# Redesigning a minibinder against an SDR family oxidoreductase

The starting design is an 82-residue minibinder, and its target is an SDR family NAD(P)-dependent oxidoreductase from Actinomycetes, possibly just one domain of it. All structures and binding outcomes here are computed predictions, not experimental findings.

Target: MRLAGRSVLVTGATGGIGGAITHDLARRGCAVIVTGRRQTHVTRLVTELGPPARGLVADLTKPEEIRDLLASADPVDVLVANAGS

Starting design: MSEEEEEKIIEKAREIVEETEELIEKVEKDEEARKKAAQSYEELMKQIMHFANGGGDIFTYVWYKRDGIFIPLELIESFLSR

In silico complex, binder last:
């Protein structure tokens, strides 16, 4: 697996396609960092995925929160951005 | 959501991840393509904000980070036309 062991940040991960991408990445052995706007949705997804998945809450309409997110997730090898529902 | 719709989403997600692996392999092999496609941090932030503001409806953008720069995998290859 070329993605196995890589760190992948997924935005919009609590939506349908974002959740499915996240689950598939975790199945492949990626260290997935899921992000979303609402803590309850992020927490639920992280619980479903199990370790080593982790979550970060961010409002990505705000540039400073995107900067903080990318700094908090570092190192990130792959970024996946999904449209919201 | 029906089981049929859920299965389609899961299959699409798998396709996106598989295509991501293929595109990473291609850009790893081609330094000139990487240099041409490279986006600055500011350009990446604009794309992320675009999606957060509802700019993309049914598709996913993927970036690969190499040597401190972001390479848009969707924009390098016509992802939907492959």
């Amino acid at each position: 697996m070329r993605l196995a062991g890589r760190s992948v940040l997924v935005t919009g991960a609590t939506g349908g396609i974002g959740g499915a991408i996240t689950h598939d990445l975790a199945r492949r052995g990626c260290a997935v960092i899921v992000t979303g706007r609402r803590q309850t949705h992020v927490t639920r997804l992280v619980t479903e995925l199990g370790p080593p998945a982790r979550g970060l809450v961010a409002d990505l309409t705000k540039p400073e929160e995107i900067r903080d997110l990318l700094a908090s997730a570092d190192p990130v090898d792959v970024l996946v951005a999904n449209a919201g529902s | 959501m029906s089981e049929e719709e859920e299965e389609k989403i899961i299959e699409k997600a798998r396709e996106i991840v598989e295509e991501t692996e293929e595109l990473i392999e291609k850009v790893e092999k081609d330094e000139e393509a990487r240099k041409k496609a490279a986006q600055s941090y500011e350009e990446l932030m604009k794309q992320i904000m675009h999606f957060a503001n509802g700019g993309g409806d049914i598709f996913t953008y993927v970036w690969y980070k190499r040597d401190g720069i972001f390479i848009p995998l969707e924009l390098i290859e016509s992802f939907l036309s492959r």

The binder's first helix lies against target Ile17, Ala20, Ile21 and Leu25, with binder Glu18 and Glu21 forming salt bridges to target Arg28. Its third helix covers a mostly hydrophobic surface running from target Leu60 to Leu70. Its first strand pairs with the target's backbone: binder Tyr61, Trp63 and Lys65 hydrogen-bond to target Ala81, Leu79 and Asp77, respectively. Every change below is made in the binder, starting from the best design so far.

1. The Arg14→Lys + Glu21→Ile candidate is predicted to bind about as well as the starting design, which stays in place. Binder position 21 still touches target Leu3 but gives up its hydrogen bond to that backbone and its salt bridge to target Arg28. Position 14 no longer holds a positive charge near target Arg27, so a loss and a gain may be cancelling.

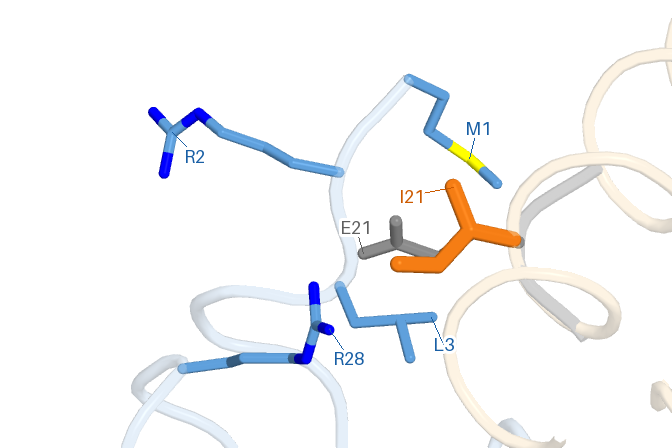
Glu21→Ile beside target Arg2, Leu3 and Arg28, with the old side chain in gray, the new one in orange and target residues in blue. These views use one predicted model apiece and draw its polar contacts as dashes; the text follows the consensus of the predictions, so the two can differ.

2. For this binder, Phe51→Val + Asn53→Lys helps predicted binding, and both changes are carried forward. Where the phenylalanine rested against target Ala83, valine also meets Ala81 and Asn82. The lysine touches target Thr61, as the asparagine did. A compact side chain may settle more closely against the end of the target's strand, though neither change is tested alone.

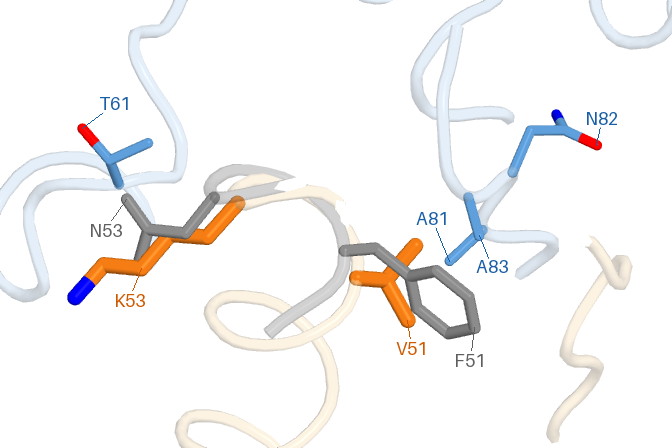
Phe51→Val + Asn53→Lys with target Thr61, Ala81, Asn82 and Ala83.

3. With Lys12→His + Thr20→Ser, predicted binding goes down sharply, and the pair is discarded. Beforehand, binder Lys12 lies against target Ile17, and binder Thr20 grazes target Leu3 and Val78. The candidate cannot be placed reliably on the target, so there are no new contacts to compare. Losing lysine's long carbon chain or threonine's methyl group could cost hydrophobic packing.

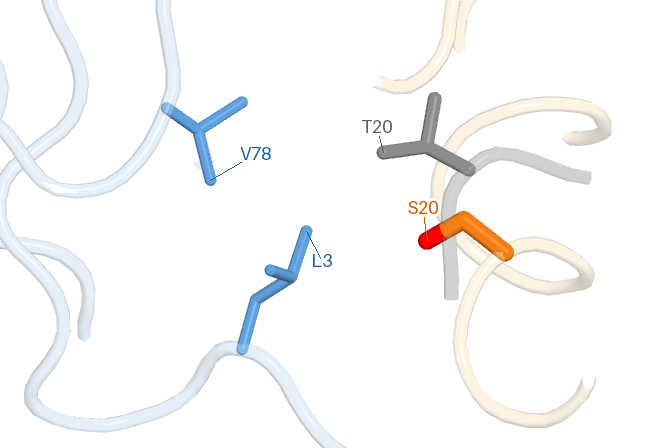
Thr20→Ser near target Leu3 and Val78, with the candidate laid onto the earlier design's pose.

4. The Tyr64→Asn candidate looks, as modelled, like a far worse binder than the best design so far. Tyrosine only brushes target Arg6, Asp77 and Val78, and asparagine is similarly distant from Val76 and Asp77. Farther along, hydrogen bonds to target Asn82 and Ala83 disappear. Asparagine suits strands less well than tyrosine does, so it may unsettle the backbone pairing.

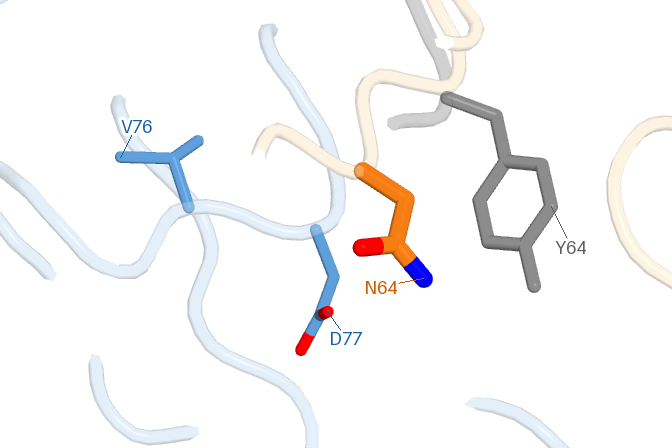
Tyr64→Asn near target Val76 and Asp77, with the old binder laid onto the new pose.

5. The Met49→Gln + Tyr61→Ala candidate brings no predicted gain and no loss, and is not kept. Glutamine trades methionine's contact with target Pro63 for Ile66 and adds a hydrogen bond to the backbone of target Thr61. Binder position 61 keeps its hydrogen bond to target Ala81, which runs between backbones and needs no aromatic ring.

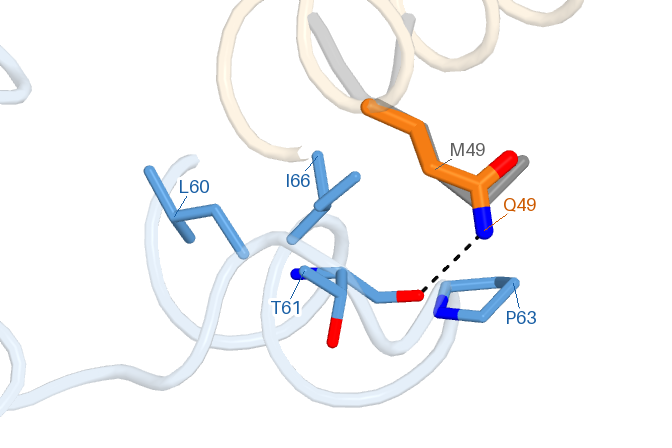
Met49→Gln among target Leu60, Thr61, Pro63 and Ile66.

6. Basically, Phe70→Leu pushes predicted binding steeply downward. The phenylalanine, on the binder's second strand, just reaches target Leu79, while leucine makes no lasting contact. Binder Val62 also loses target Val80, and binder Lys65 loses its salt bridge to target Asp74. The larger ring may help support the neighboring strand, and the leucine is rejected.

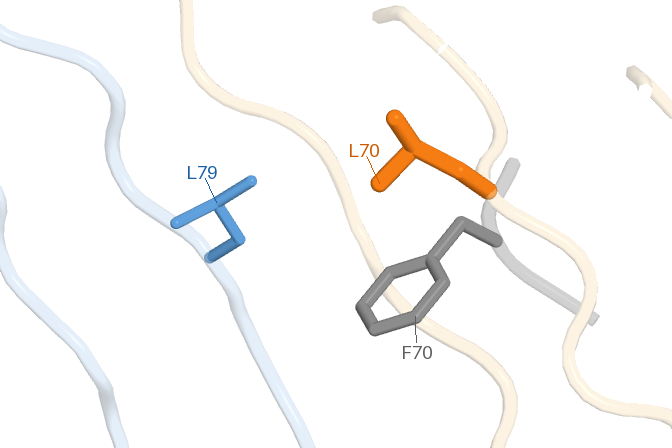
Phe70→Leu beside target Leu79.

7. The Phe70→Trp candidate is expected to bind more tightly than the best design so far, and takes its place. Tryptophan turns a glancing contact with target Leu79 into packing against both Val76 and Leu79, although binder Trp63 gives up some packing of its own. Because this change comes alone, it earns the credit: the larger ring probably reaches hydrophobic surface that phenylalanine leaves uncovered.

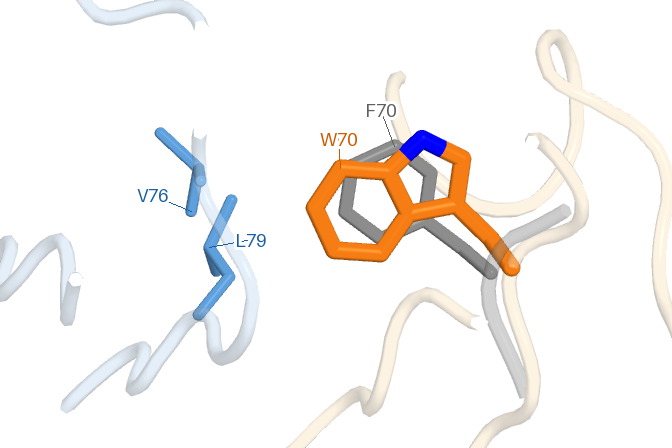
Phe70→Trp beside target Val76 and Leu79.

8. For this binder, Val62→Asp hinders predicted binding, so valine stays. Both side chains sit against target Val80, but aspartate brings a charge to a hydrophobic neighbor and is a poor strand former. Either could account for the decline. Nearby, binder Thr60 exchanges its hydrogen bond to target Asn82 for simple packing.

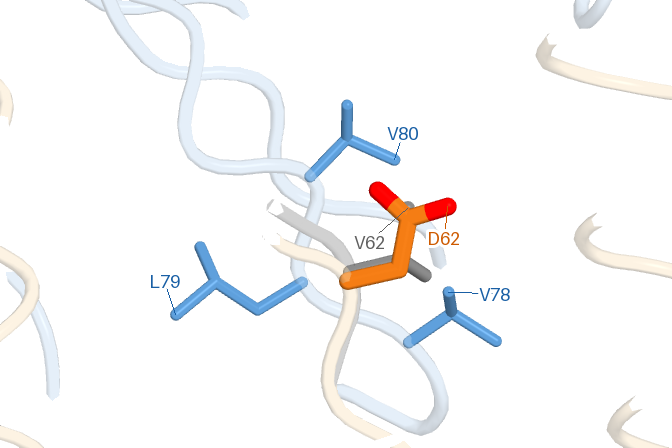
Val62→Asp alongside target Val78, Leu79 and Val80.

9. With Gly54→Pro, computed binding stays put, and so does the design. This position at the end of the binder's third helix has no persistent contact with the target as either residue. Binder Ile48, Met49 and Val51 each shed some packing, apparently at little cost.

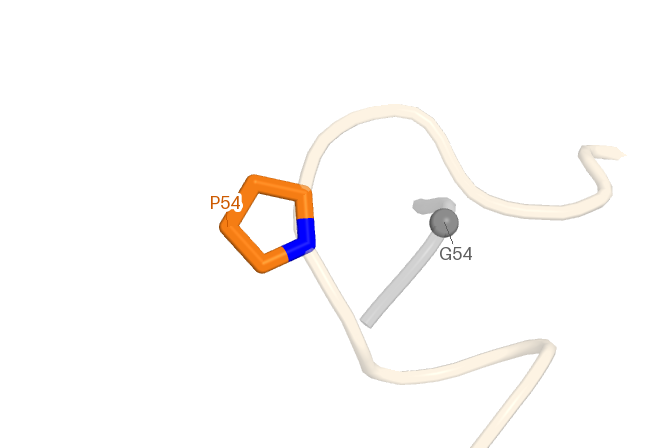
Gly54→Pro, with the old binder laid onto the new pose and no target residue close enough to draw.

10. The Gly55→Phe + Trp70→Gly candidate looks like a much worse binder in the prediction and is set aside. Binder position 55 loses its faint touch on target Ala83, and position 70 loses target Val76 and Leu79. The binder shifts, and its third helix gives up contacts with target Pro63, Ile66 and Leu70. Given candidate 6, removing the ring is the likelier cause, though replacing a loop glycine may contribute.

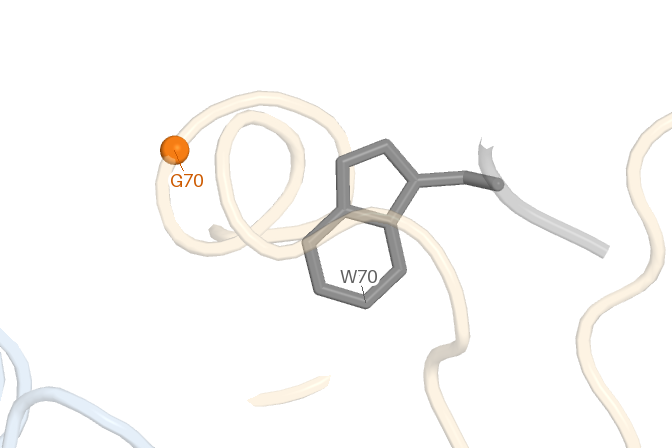
Trp70→Gly, with the old binder laid onto the new pose and no target residue within drawing range.

11. The Glu19→Lys + Met49→Tyr candidate is a keeper, predicted to bind better, and becomes the best design so far. Binder position 19 has no regular target contact before or after. Tyrosine meets target Thr61, Pro63 and Ile66, just as methionine did. Its broad ring may cover that patch better, or the charge reversal may help indirectly; the contacts do not settle it.

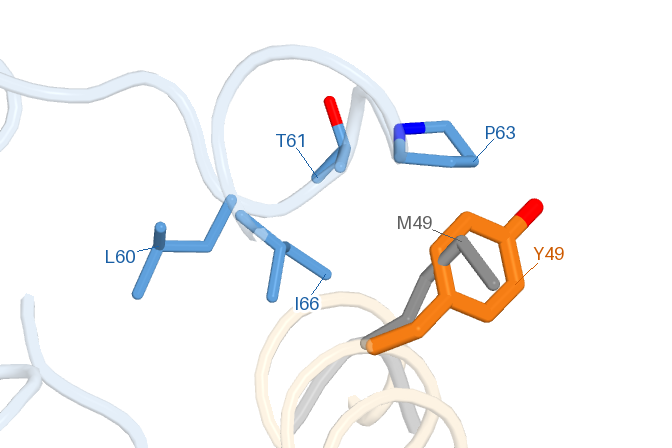
Met49→Tyr among target Leu60, Thr61, Pro63 and Ile66.

12. Ala13→Trp + Glu25→Asp pushes modelled binding far downward and is dropped. Alanine fits against target Ala20 and Ile21, whereas tryptophan spreads across Ile21, Asp24, Leu25 and Val80 and hydrogen-bonds to Asp24. Yet binder Lys12, Ile16 and Val17 all lose contacts, suggesting that the bulk wedges the helices apart. The shorter aspartate also loses glutamate's salt bridge to target Arg2, so either change could be responsible.

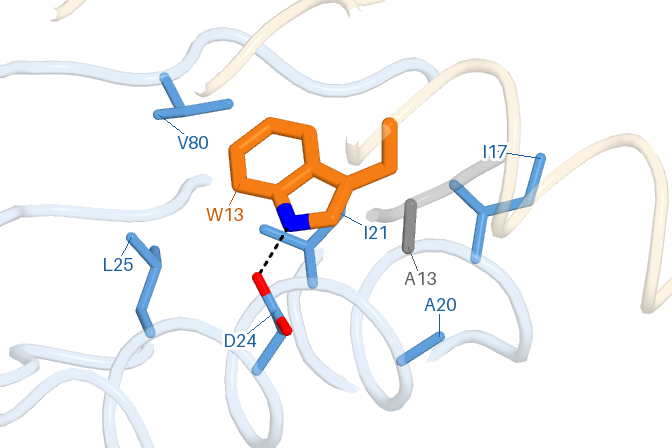
Ala13→Trp with target Ile17, Ala20, Ile21, Asp24, Leu25 and Val80.

13. The Glu18→Lys + Gly55→Glu candidate is expected to bind much as the best design so far does, and is not adopted. The salt bridge from binder position 18 to target Arg28 dwindles to a passing touch, while position 55 stays off the target. That bridge seems dispensable, perhaps because binder Glu21 also pairs with the same arginine.

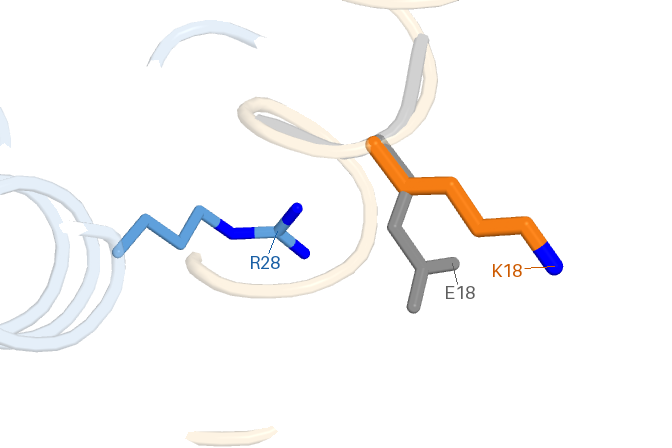
Glu18→Lys beside target Arg28.

14. For this binder, Lys53→Asn + Trp70→Val badly hinders predicted binding, and neither change is kept. Binder position 53 returns to its original residue and still touches target Thr61. Valine loses the tryptophan's hold on target Val76 and Leu79. The reversal at 53 may matter, but the result fits the pattern of smaller side chains faring poorly at 70.

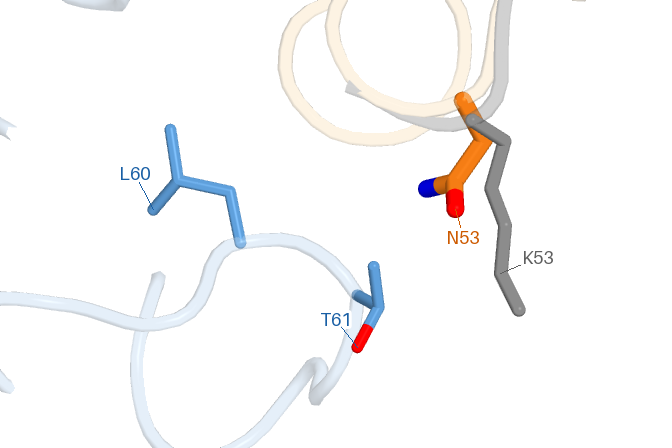
Lys53→Asn beside target Leu60 and Thr61.

15. With Arg14→Lys + Thr60→Pro, predicted binding holds level, leaving the design unchanged. Lysine again eases the like-charge encounter with target Arg27. Proline gives up threonine's hydrogen bond to target Asn82 and instead nestles against target Ile21, Val80 and Asn82. Packing may compensate for the lost polar contact in this binder loop.

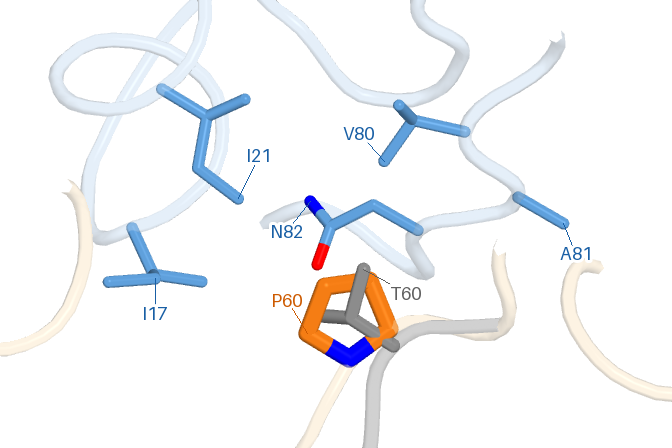
Thr60→Pro with target Ile17, Ile21, Val80, Ala81 and Asn82.

16. The Glu6→Arg + Thr60→Ile candidate looks like neither a better nor a worse binder as modelled, and is passed over. Binder position 6 stays clear of the target with either charge. Isoleucine replaces the hydrogen bond to target Asn82 with packing on target Ile17, Ile21 and Asn82, apparently another even trade.

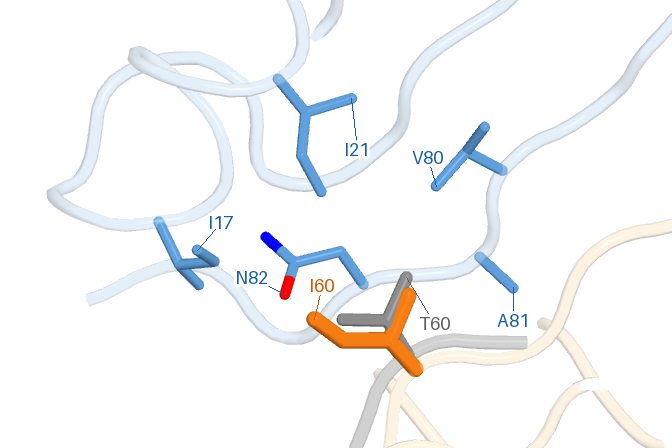
Thr60→Ile with target Ile17, Ile21, Val80, Ala81 and Asn82.

17. The Ala37→Gly candidate is one to drop, with weaker predicted binding. Neither residue engages the target, so contacts do not explain the result. The position lies in the binder's second helix, where glycine's flexibility could make the fold less stable.

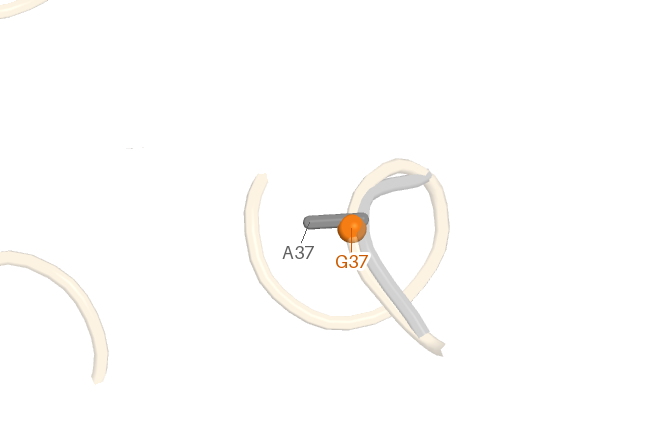
Ala37→Gly, with no target residue near enough to show.

18. Basically, Glu18→Leu + Leu44→Ala pushes computed binding downward, and the pair is left behind. Leucine at 18 rests against target Arg28 without the salt bridge, and alanine at 44 scarcely reaches target Leu79, which the old leucine covered. Binder Trp70 also loses target Val76. Since candidate 13 tolerates losing the same bridge, the smaller side chain at 44 is the stronger suspect.

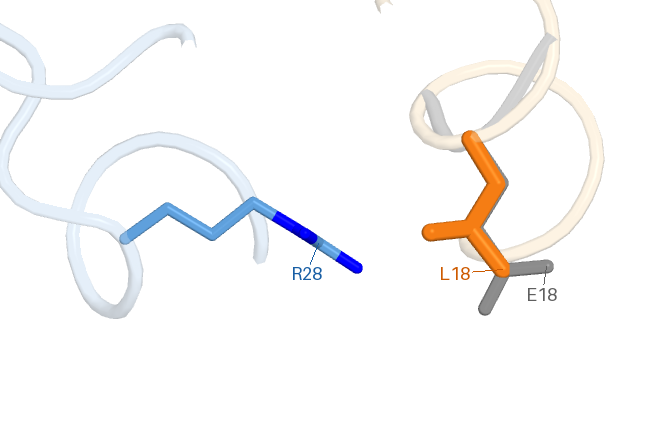
Glu18→Leu beside target Arg28.

19. The Gly55→Glu candidate is predicted to bind about as tightly as the best design so far, and is not carried forward. Neither residue in this binder loop settles against the target. Hydrogen bonds appear from binder Phe59 to target Ala83 and from binder Tyr64 to target Arg6, without evident benefit.

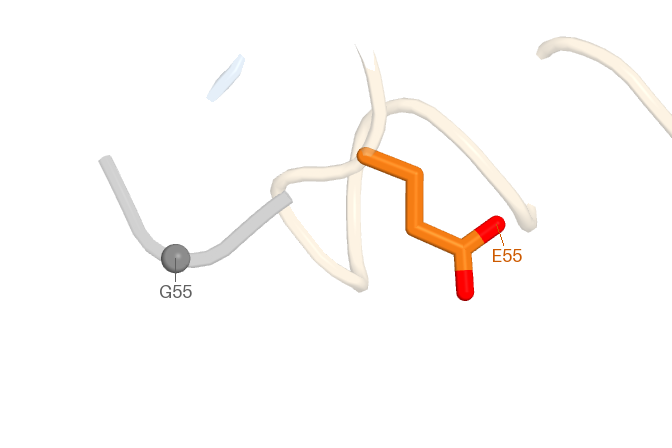
Gly55→Glu, with the old binder laid onto the new pose and no target residue close enough to draw.

The best design overall is candidate 11, which carries Glu19→Lys + Met49→Tyr + Phe51→Val + Asn53→Lys + Phe70→Trp. It is predicted to bind far better than the starting design, and its interface is modelled with confidence.

Final design: MSEEEEEKIIEKAREIVEKTEELIEKVEKDEEARKKAAQSYEELMKQIYHVAKGGGDIFTYVWYKRDGIWIPLELIESFLSR

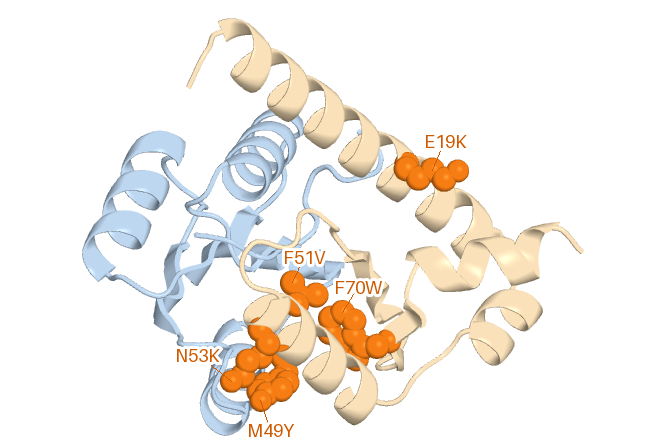
The final complex, with the target in pale blue, the binder in pale orange and the side chains that differ from the start as orange spheres.

The predictions favor a binder that pairs a strand with target Asp77 through Ala81 and covers the hydrophobic surface around it. The clearest preference is for a large aromatic at binder position 70, with tryptophan reaching target Val76 and Leu79. Along the paired strand, binder Val62 and Tyr64 do better than aspartate and asparagine, respectively. On the third helix, binder Leu44, Met45 and Ile48 supply hydrophobic packing, and Tyr49, Val51 and Lys53 belong to the favored combination, though each arrives with a partner change.

On the binder's first helix, the predictions favor keeping a small Ala13 against the target's helix and Glu25 within reach of target Arg2, along with binder Lys12 and Thr20, all on evidence from paired changes. Binder positions 14, 54, 60 and 61 look more forgiving, as does the salt bridge at 18. The changes to avoid are shrinking position 70, putting poor strand formers at 62 or 64, placing glycine at 37, and probably crowding position 13 or trimming position 44.